On the ester cyclase from Pedosphaera parvula, the surface covered by our binder runs along a helix and onto the neighboring strands. It is rich in charged side chains, with lysines, glutamates and an arginine alongside a greasier stretch of alanines and a phenylalanine.

The target sequence is: MRNGRTTLYNLMAKENATVVARWFEEVWNQGKVSTINELMAKDGLAYGLGAGPIHGPKGFLPFFQQIKSAFPDVNIKCEQFVTEGDLVATRWSATMTHGGHFLGKESTGKQVKTDGMSICRIRDGQILESWNNWDLHGVMQQLG

The binder is a 112-residue nanobody, which starts as: EVQLVESGGGLVQAGGSLRLSCVASGILSADSFLAWYRQPPGNERDWVATIVGGATIYADSVKGRFTVSRDNAKNTLYLQMNSLEPEDTATYYCWDMISNIWGQGTLVTVSS

A model of the two together, with the target as the first chain:
């Protein structure tokens, strides 16, 4: 059996993974804006979702609204989690229907699949930093 | 494919207890991320508790009152709810994050 320090470390890693799992499910699948404010640090930074970093929950809200307006039924599945220290990485996949304006394209009605990877640094139960990469090129090709 | 079925909901007076069950139709791995959520009438679905690899994590609103556990032999996830309050009234759902499968829910009504 591991000593008390090792047991506490494993609990923290699982708590951090729960934050990320809740983020994807509640923010994207359920569309809960309150979870953005709860789980993203006010001084948090999200990279890889646009031209520059997204600053805090207030900065995240326009990105969230853009995606949900274009793909109201987005559904993300976190396929795997890897944890190390204060970092949580996840490989995820998503399905969605192009139901609104997105990057110069009007609604096409097409079902689209994409995937991505995210690394999140967790501080005190909140996402302090995230590094995101997703197959936006593949999405745009599917939209035609 | 995993299917999840919740049961054990019902009407209970404030201060009372209920135990909810979530039975899986497949074998749940020891490392499954399993969670309870609840949806109060007319409201969004809220996270209640998570069990993963033997660790249990709770929303602040239920800490000390609710306990999540699992019985691998019965392929069942449990939620023991004590000291129930009217604010706990909701449809309770179990969720398997790995398969991204939700149960259909069980209604808990807590009367004042």
């Amino acid at each position: 059996m591991r000593n008390g320090r090792t047991t506490l470390y494993n609990l923290m890693a699982k708590e951090n993974a729960t934050v990320v799992a809740r983020w994807f499910e509640e923010v994207w699948n359920q569309g809960k804006v309150s979870t953005i404010n709860e789980l993203m640090a006010k001084d948090g930074l999200a990279y890889g979702l646009g031209a520059g970093p997204i600053h805090g929950p207030k900065g995240f809200l326009p990105f969230f609204q853009q995606i949900k307006s274009a793909f109201p039924d987005v559904n993300i599945k976190c396929e795997q989690f890897v944890t190390e220290g204060d970092l949580v990485a996840t490989r995820w996949s998503a399905t969605m229907t192009h139901g609104g304006h997105f990057l110069g394209k009007e609604s096409t009605g097409k079902q689209v699949k994409t995937d991505g990877m995210s690394i999140c640094r967790i501080r005190d139960g909140q996402i302090l930093e995230s590094w995101n990469n997703w197959d936006l090129h593949g999405v745009m090709q599917q939209l035609g | 494919e995993v299917q999840l079925v919740e049961s054990g909901g019902g009407l209970v007076q404030a201060g009372g207890s209920l135990r909810l069950s979530c039975v899986a139709s497949g074998i749940l791995s020891a490392d499954s991320f399993l969670a309870w959520y609840r949806q109060p009438p007319g409201n969004e679905r809220d996270w209640v508790a998570t069990i993963v690899g033997g660790a249990t994590i709770y929303a602040d609103s239920v800490k000390g009152r609710f306990t999540v556990s699992r019985d691998n032999a019965k392929n069942t996830l449990y939620l023991q709810m004590n000291s129930l309050e009217p604010e706990d009234t909701a449809t309770y759902y179990c969720w398997d994050m790995i398969s991204n499968i939700w149960g259909q829910g069980t209604l808990v009504t807590v009367s004042s």

Numbering runs sequentially along each chain and follows no antibody scheme. All structures here are computed, as is every verdict on whether an edit strengthens, weakens or maintains binding.

At the outset, the nanobody's framework does a good share of the touching. Its D46 forms a salt bridge with the target's K32, its Y37 hydrogen-bonds to the target's E26, and its W47 lies against the target's T18 and R22. The three binding loops, CDR1, CDR2 and CDR3, all reach the target too. A script makes each candidate by editing the parent sequence, meaning the best design so far, and edits carry forward only when the candidate beats that parent.

We begin with F33→Y/S99→L. In CDR1, F33 rests on the target's A17, while S99 in CDR3 just grazes the target's K77. If these edits go ahead, the parent sequence is predicted to remain the better binder. The tyrosine leans on the target's K14 instead, and the leucine finds no lasting partner. An added hydroxyl may suit the nonpolar spot poorly, though either edit could be responsible.

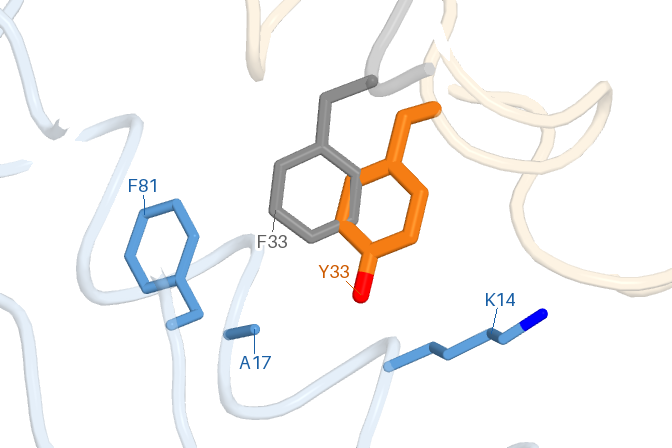
F33→Y near the target's K14, A17 and F81, with the old side chain in gray, the new one in orange and target residues in blue. Dashes in these pictures mark polar contacts in a single prediction; the text follows the consensus of the predictions, so the two can differ.

Next comes M97→N/N100→D, both in CDR3. M97 lies against the target's A21 and F81, and N100 brushes the target's E25, N75, I76 and K77. If you make these edits, predicted binding drops sharply. The nanobody can no longer be placed reliably, so there are no new contacts to read. Putting a polar amide where methionine covered a hydrophobic surface is one plausible cause.

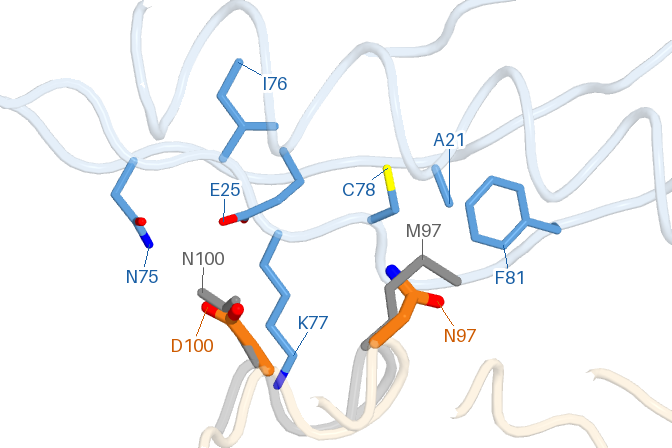
M97→N/N100→D with the target's A21, E25, K77, F81 and their neighbors.

A55→I/I57→A swaps two side chains in CDR2, where A55 touches the target's K14 and I57 the target's E15. Bottom line on the swap: much poorer predicted binding. Again, no trustworthy arrangement of the complex emerges. Position 55 may lack room for isoleucine, or alanine may be too short to reach the helix from position 57.

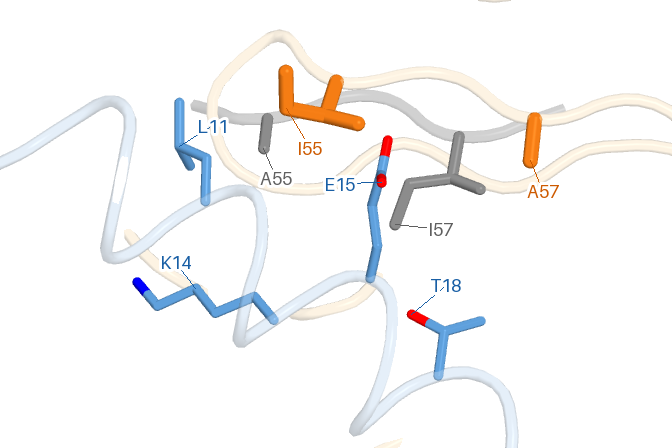
A55→I/I57→A beside the target's L11, K14, E15 and T18.

In V52→F/S99→N, the outgoing CDR2 valine sits against the target's K14, and the serine skims the target's K77. Once these edits are in the sequence, affinity is expected to be higher, and both carry forward. F52 still meets the same lysine, N99 stays marginal, and the binder's F33 gains contact with the target's T18 and A21. The larger ring may help seat the loops against the helix, although its effect cannot be separated from the asparagine's.

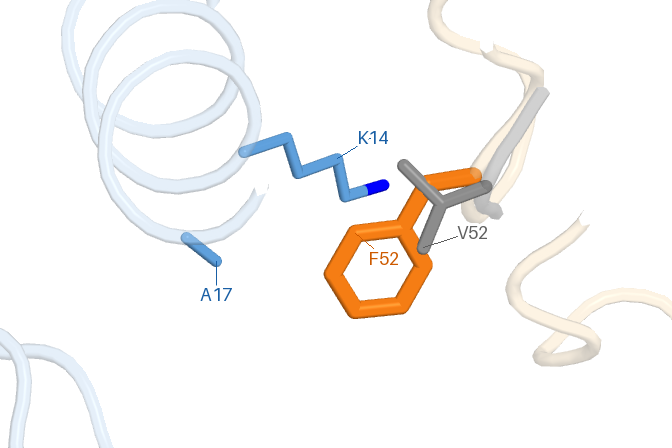
V52→F next to the target's K14 and A17.

F52→K/I98→D replaces that ring on the target's K14, along with a CDR3 isoleucine resting on the target's F81. If this pair goes ahead, the parent sequence will be the better binder by far, according to the prediction. K52 stays against the target's K14 and adds a backbone hydrogen bond to it, while D98 only brushes the target's K77. Placing lysine beside lysine and giving up a hydrophobic contact could both be costly.

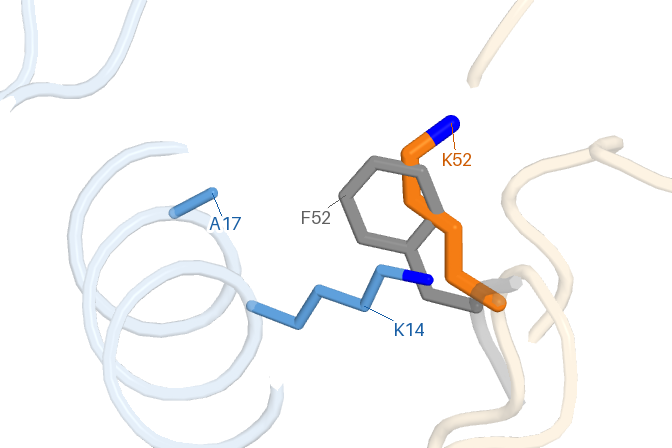
F52→K with the target's K14 and A17.

The candidate A55→R/N100→L alters an alanine touching the target's K14 and an asparagine now settled against the target's K77. Make these edits, and modelled binding falls steeply. The complex is too uncertain to assign contacts. As with isoleucine earlier, extra bulk at position 55 is a suspect, and arginine also brings positive charge toward a target lysine.

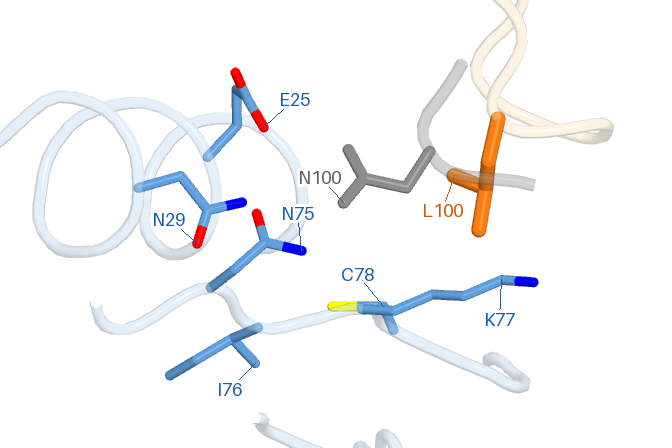
N100→L among the target's E25, N29 and N75 through C78.

With F33→L/G53→N, the edits fall on a ring spanning the target's A17, T18, A21 and F81, and on a CDR2 glycine whose backbone hydrogen-bonds to the target's K14. The computed bottom line: far poorer binding. N53 preserves the backbone bond, but L33 reaches only the target's F81. Leucine is hydrophobic too, yet it probably lacks the broad, flat face needed to bridge helix and strand.

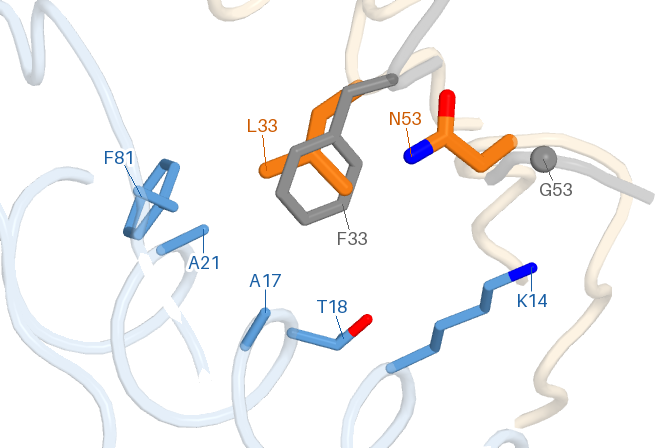
F33→L/G53→N against the target's K14, A17, T18, A21 and F81.

N99→Y/N100→Y changes neighbors that both meet the target's K77, N99 faintly and N100 more fully. With both tyrosines in the sequence, predicted affinity is lower. Y99 remains peripheral, while Y100 keeps the lysine contact, touches the target's C78 and hydrogen-bonds to its backbone. The contacts look richer, so they do not explain the decline.

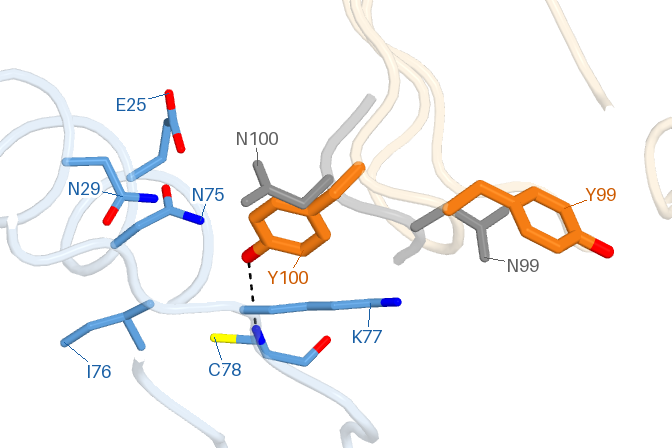
N99→Y/N100→Y near the target's E25, N29 and N75 through C78.

I98→G, on its own, removes the side chain lying on the target's F81. If it goes ahead, the parent sequence is predicted to be outperformed as a binder, so the glycine is kept. The backbone of G98 hydrogen-bonds to the target's K77, while the binder's F33 loses touch with the target's F81. The credit belongs to this one edit. Perhaps shedding a stiff, branched residue lets CDR3 lie more comfortably along the strand.

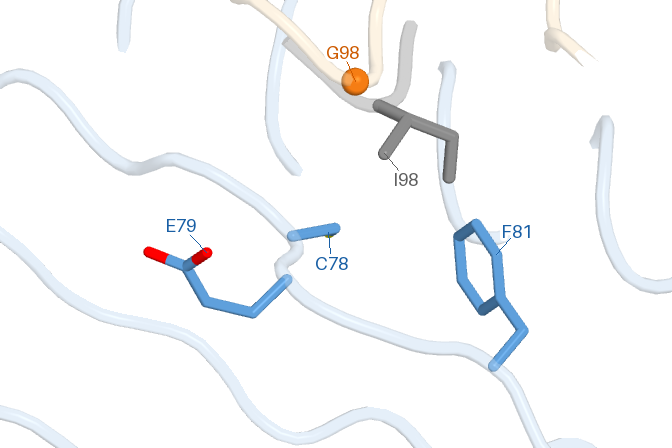
I98→G beside the target's C78, E79 and F81.

Now consider F33→Q/N100→W. In the new parent, F33 contacts the target's T18 and A21, while N100 hydrogen-bonds to the target's N75 and leans on its K77. If you make these edits, computed binding goes down. Q33 hydrogen-bonds to the target's T18, and W100 spreads over the target's A21, F24, E25, K77, C78 and F81, with hydrogen bonds of its own. However, the binder's W47, F52 and A55 lose their respective contacts with the target's T18, A17 and K14, suggesting that the nanobody shifts into a less favorable seat.

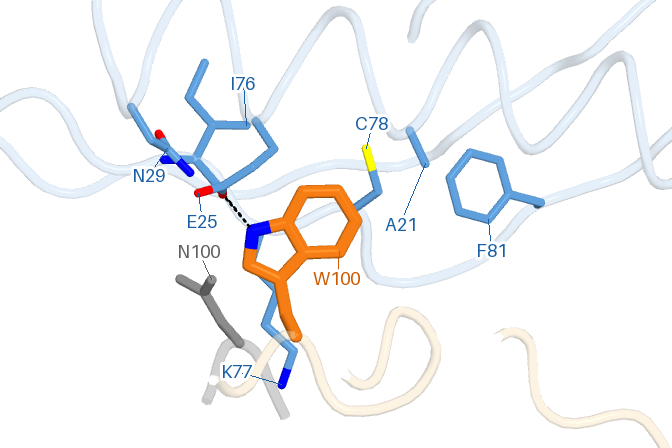
N100→W amid target residues including A21, E25, K77 and F81.

T50→A/G53→K edits CDR2, where T50 touches the target's T18 and G53 now only skims the target's K14. Bottom line here: predicted binding is essentially unaffected, and the parent sequence stays. A50 has no stable contact, K53 lies along the target's K14 with a backbone hydrogen bond, and the binder's F33 and F52 both reach the target's F81. Gains and losses may simply cancel.

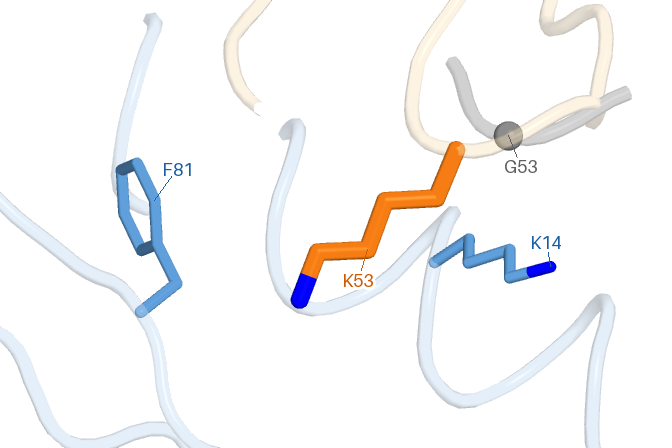
G53→K with the target's K14 and F81.

F33→T/G98→E replaces the ring on the target's T18 and A21 and the glycine bonded to the target's K77. Once the pair is in place, modelled affinity is much lower. T33 makes only glancing contact with the helix, E98 forms a salt bridge with the target's K14, and the binder's W47, F52 and A55 lose the same contacts as in the glutamine candidate. The salt bridge apparently cannot make up for a missing ring and a disturbed fit.

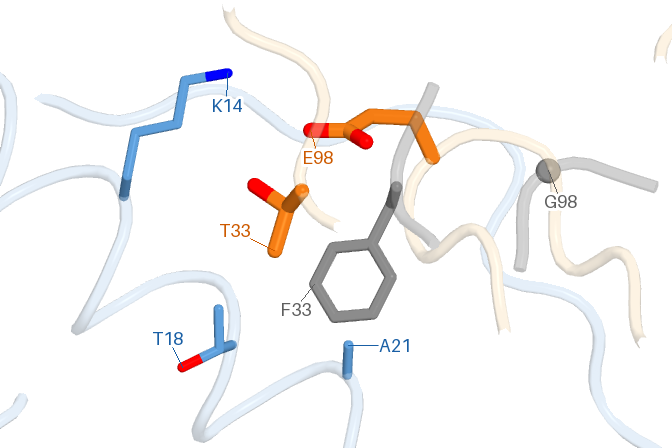
F33→T/G98→E near the target's K14, T18 and A21.

In I57→E/M97→V, the isoleucine starts against the target's E15, and the methionine across the target's A21, C78 and F81. If these edits go ahead, the candidate is expected to outbind the parent sequence, and it becomes the new parent. E57 touches the target's E15 and T18, while V97 keeps the target's F81. The binder's F33 and F52 join it there, F33 trades the target's T18 for A17, and the binder's G98 loses its hydrogen bond. A compact valine may let the rings gather more closely, outweighing any repulsion between the neighboring glutamates, but neither edit is tested alone.

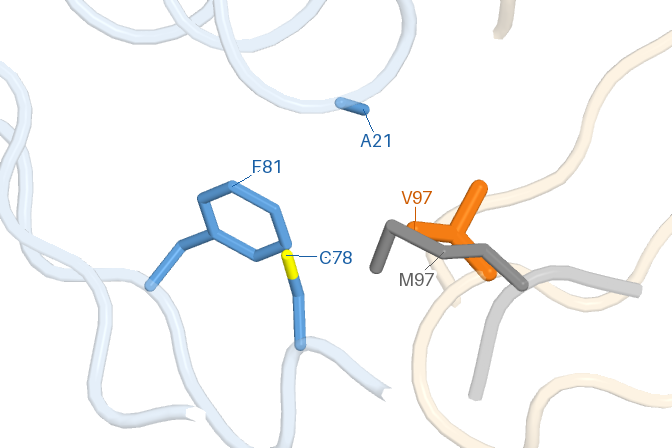
M97→V against the target's A21, C78 and F81.

E57→N/W95→L takes away that glutamate beside the target's E15 and T18, plus a CDR3 tryptophan covering the target's A21 and E25. Make both edits and predicted binding stays about where it is, so neither is adopted. N57 keeps its neighbors, drops the like charge and hydrogen-bonds to the target's T18, whereas L95 scarcely reaches the target's E25. A benefit at one site may offset a loss at the other, or both may matter little.

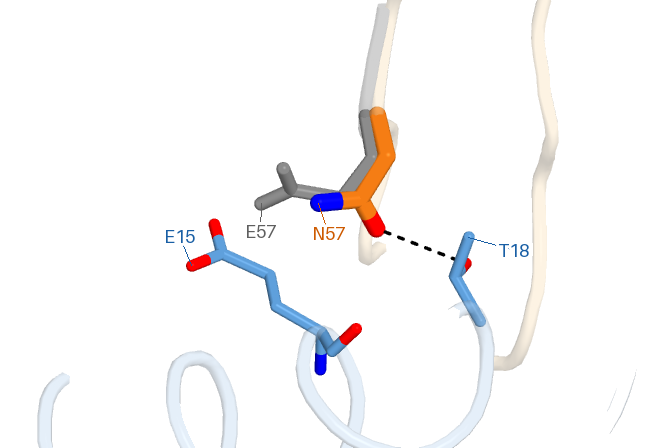
E57→N beside the target's E15 and T18.

For T50→N/G98→R, the threonine starts on the target's T18, and the glycine hovers at the edge of the target's K77, C78 and E79. The predicted bottom line: binding much the same, with no change of parent. N50 adds a hydrogen bond to the target's T18. R98 lies over the target's E79 and F81 and bonds to the glutamate's backbone, while the binder's W95 loses the target's A21. Position 98 seems able to house a long, flexible side chain.

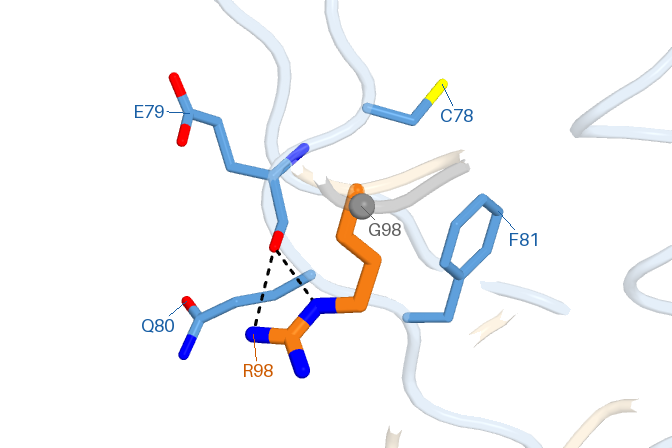
G98→R along the target's C78, E79, Q80 and F81.

F33→Y/F52→W enlarges both rings that contact the target's A17 and F81, with F33 also touching the target's A21 and F52 the target's K14. With these edits in the sequence, affinity is predicted to be far lower. Both rings keep their partners, Y33 adds hydrogen bonding to the helix backbone, and W52 extends to the target's T83. Elsewhere, the binder's A55 and W95 lose the target's E15 and A21, respectively. Crowding or an awkwardly buried hydroxyl is possible, though the contacts hardly account for so large a drop.

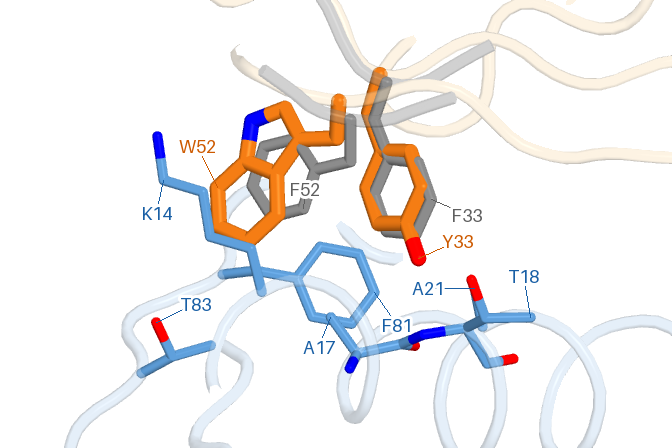
F33→Y/F52→W over the target's K14, A17, T18, A21, F81 and T83.

N100→D puts a charge on the residue resting against the target's K77. If it goes ahead, the parent sequence is predicted to be roughly matched as a binder, and so remains in place. D100 keeps the lysine contact and hydrogen-bonds to the target's N75, but it also sits near the target's E25, so attraction and repulsion may balance. This points to M97→N as the likelier culprit in the earlier pairing, although the parent has changed since then.

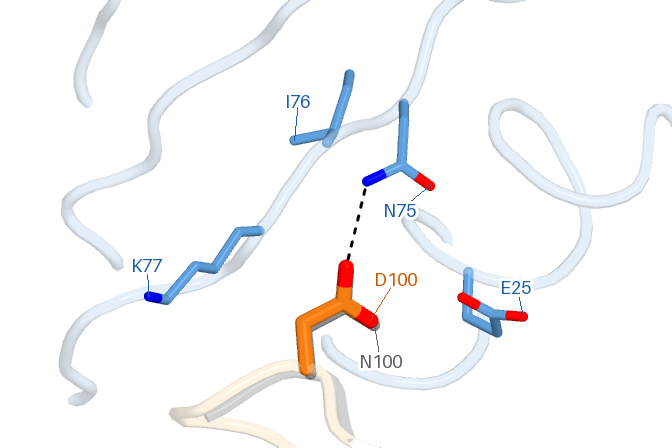
N100→D among the target's E25, N75, I76 and K77.

The best design overall carries V52→F/I57→E/M97→V/I98→G/S99→N. It is predicted to bind far better than the starting nanobody, and its interface is modelled with confidence.

Its sequence is: EVQLVESGGGLVQAGGSLRLSCVASGILSADSFLAWYRQPPGNERDWVATIFGGATEYADSVKGRFTVSRDNAKNTLYLQMNSLEPEDTATYYCWDVGNNIWGQGTLVTVSS

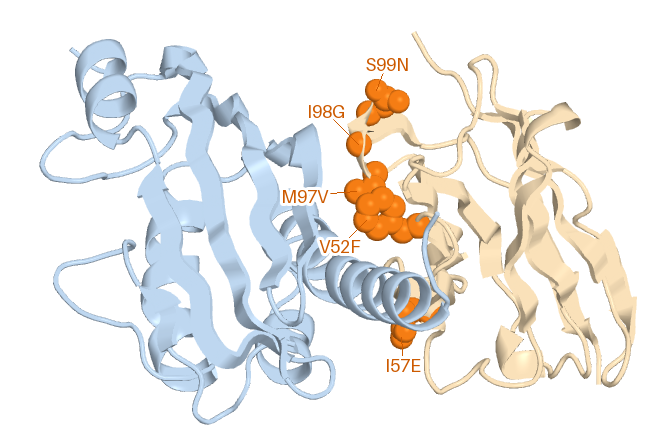
The whole final complex, with the target in pale blue, the binder in pale orange and side chains that differ from the start as orange spheres.

For this target, the predictions favor a hydrophobic center, with the binder's F33, F52 and V97 gathered on the patch formed by the target's A17, A21 and F81. Phenylalanine looks best at binder positions 33 and 52. Every candidate that replaces either ring fares worse, although each carries a second edit. Position 97 appears to want a nonpolar side chain, and at 98 glycine beats isoleucine, with arginine apparently tolerated.

Around that center, the favored design keeps its framework contacts, which no edit tests: Y37 on the target's E26, E44 through D46 on the target's K32, W47 on the target's T18 and R22, and W102 on the target's E25. The rim seems more forgiving, accepting glutamate or asparagine at binder position 57 and asparagine or aspartate at 100.

On the evidence of paired edits, the predictions discourage enlarging the binder's A55, putting a bulky hydrophobic residue at 100, or placing an acid at 98. They also give little reason to chase extra hydrogen bonds or salt bridges if doing so disturbs the fit of the central rings.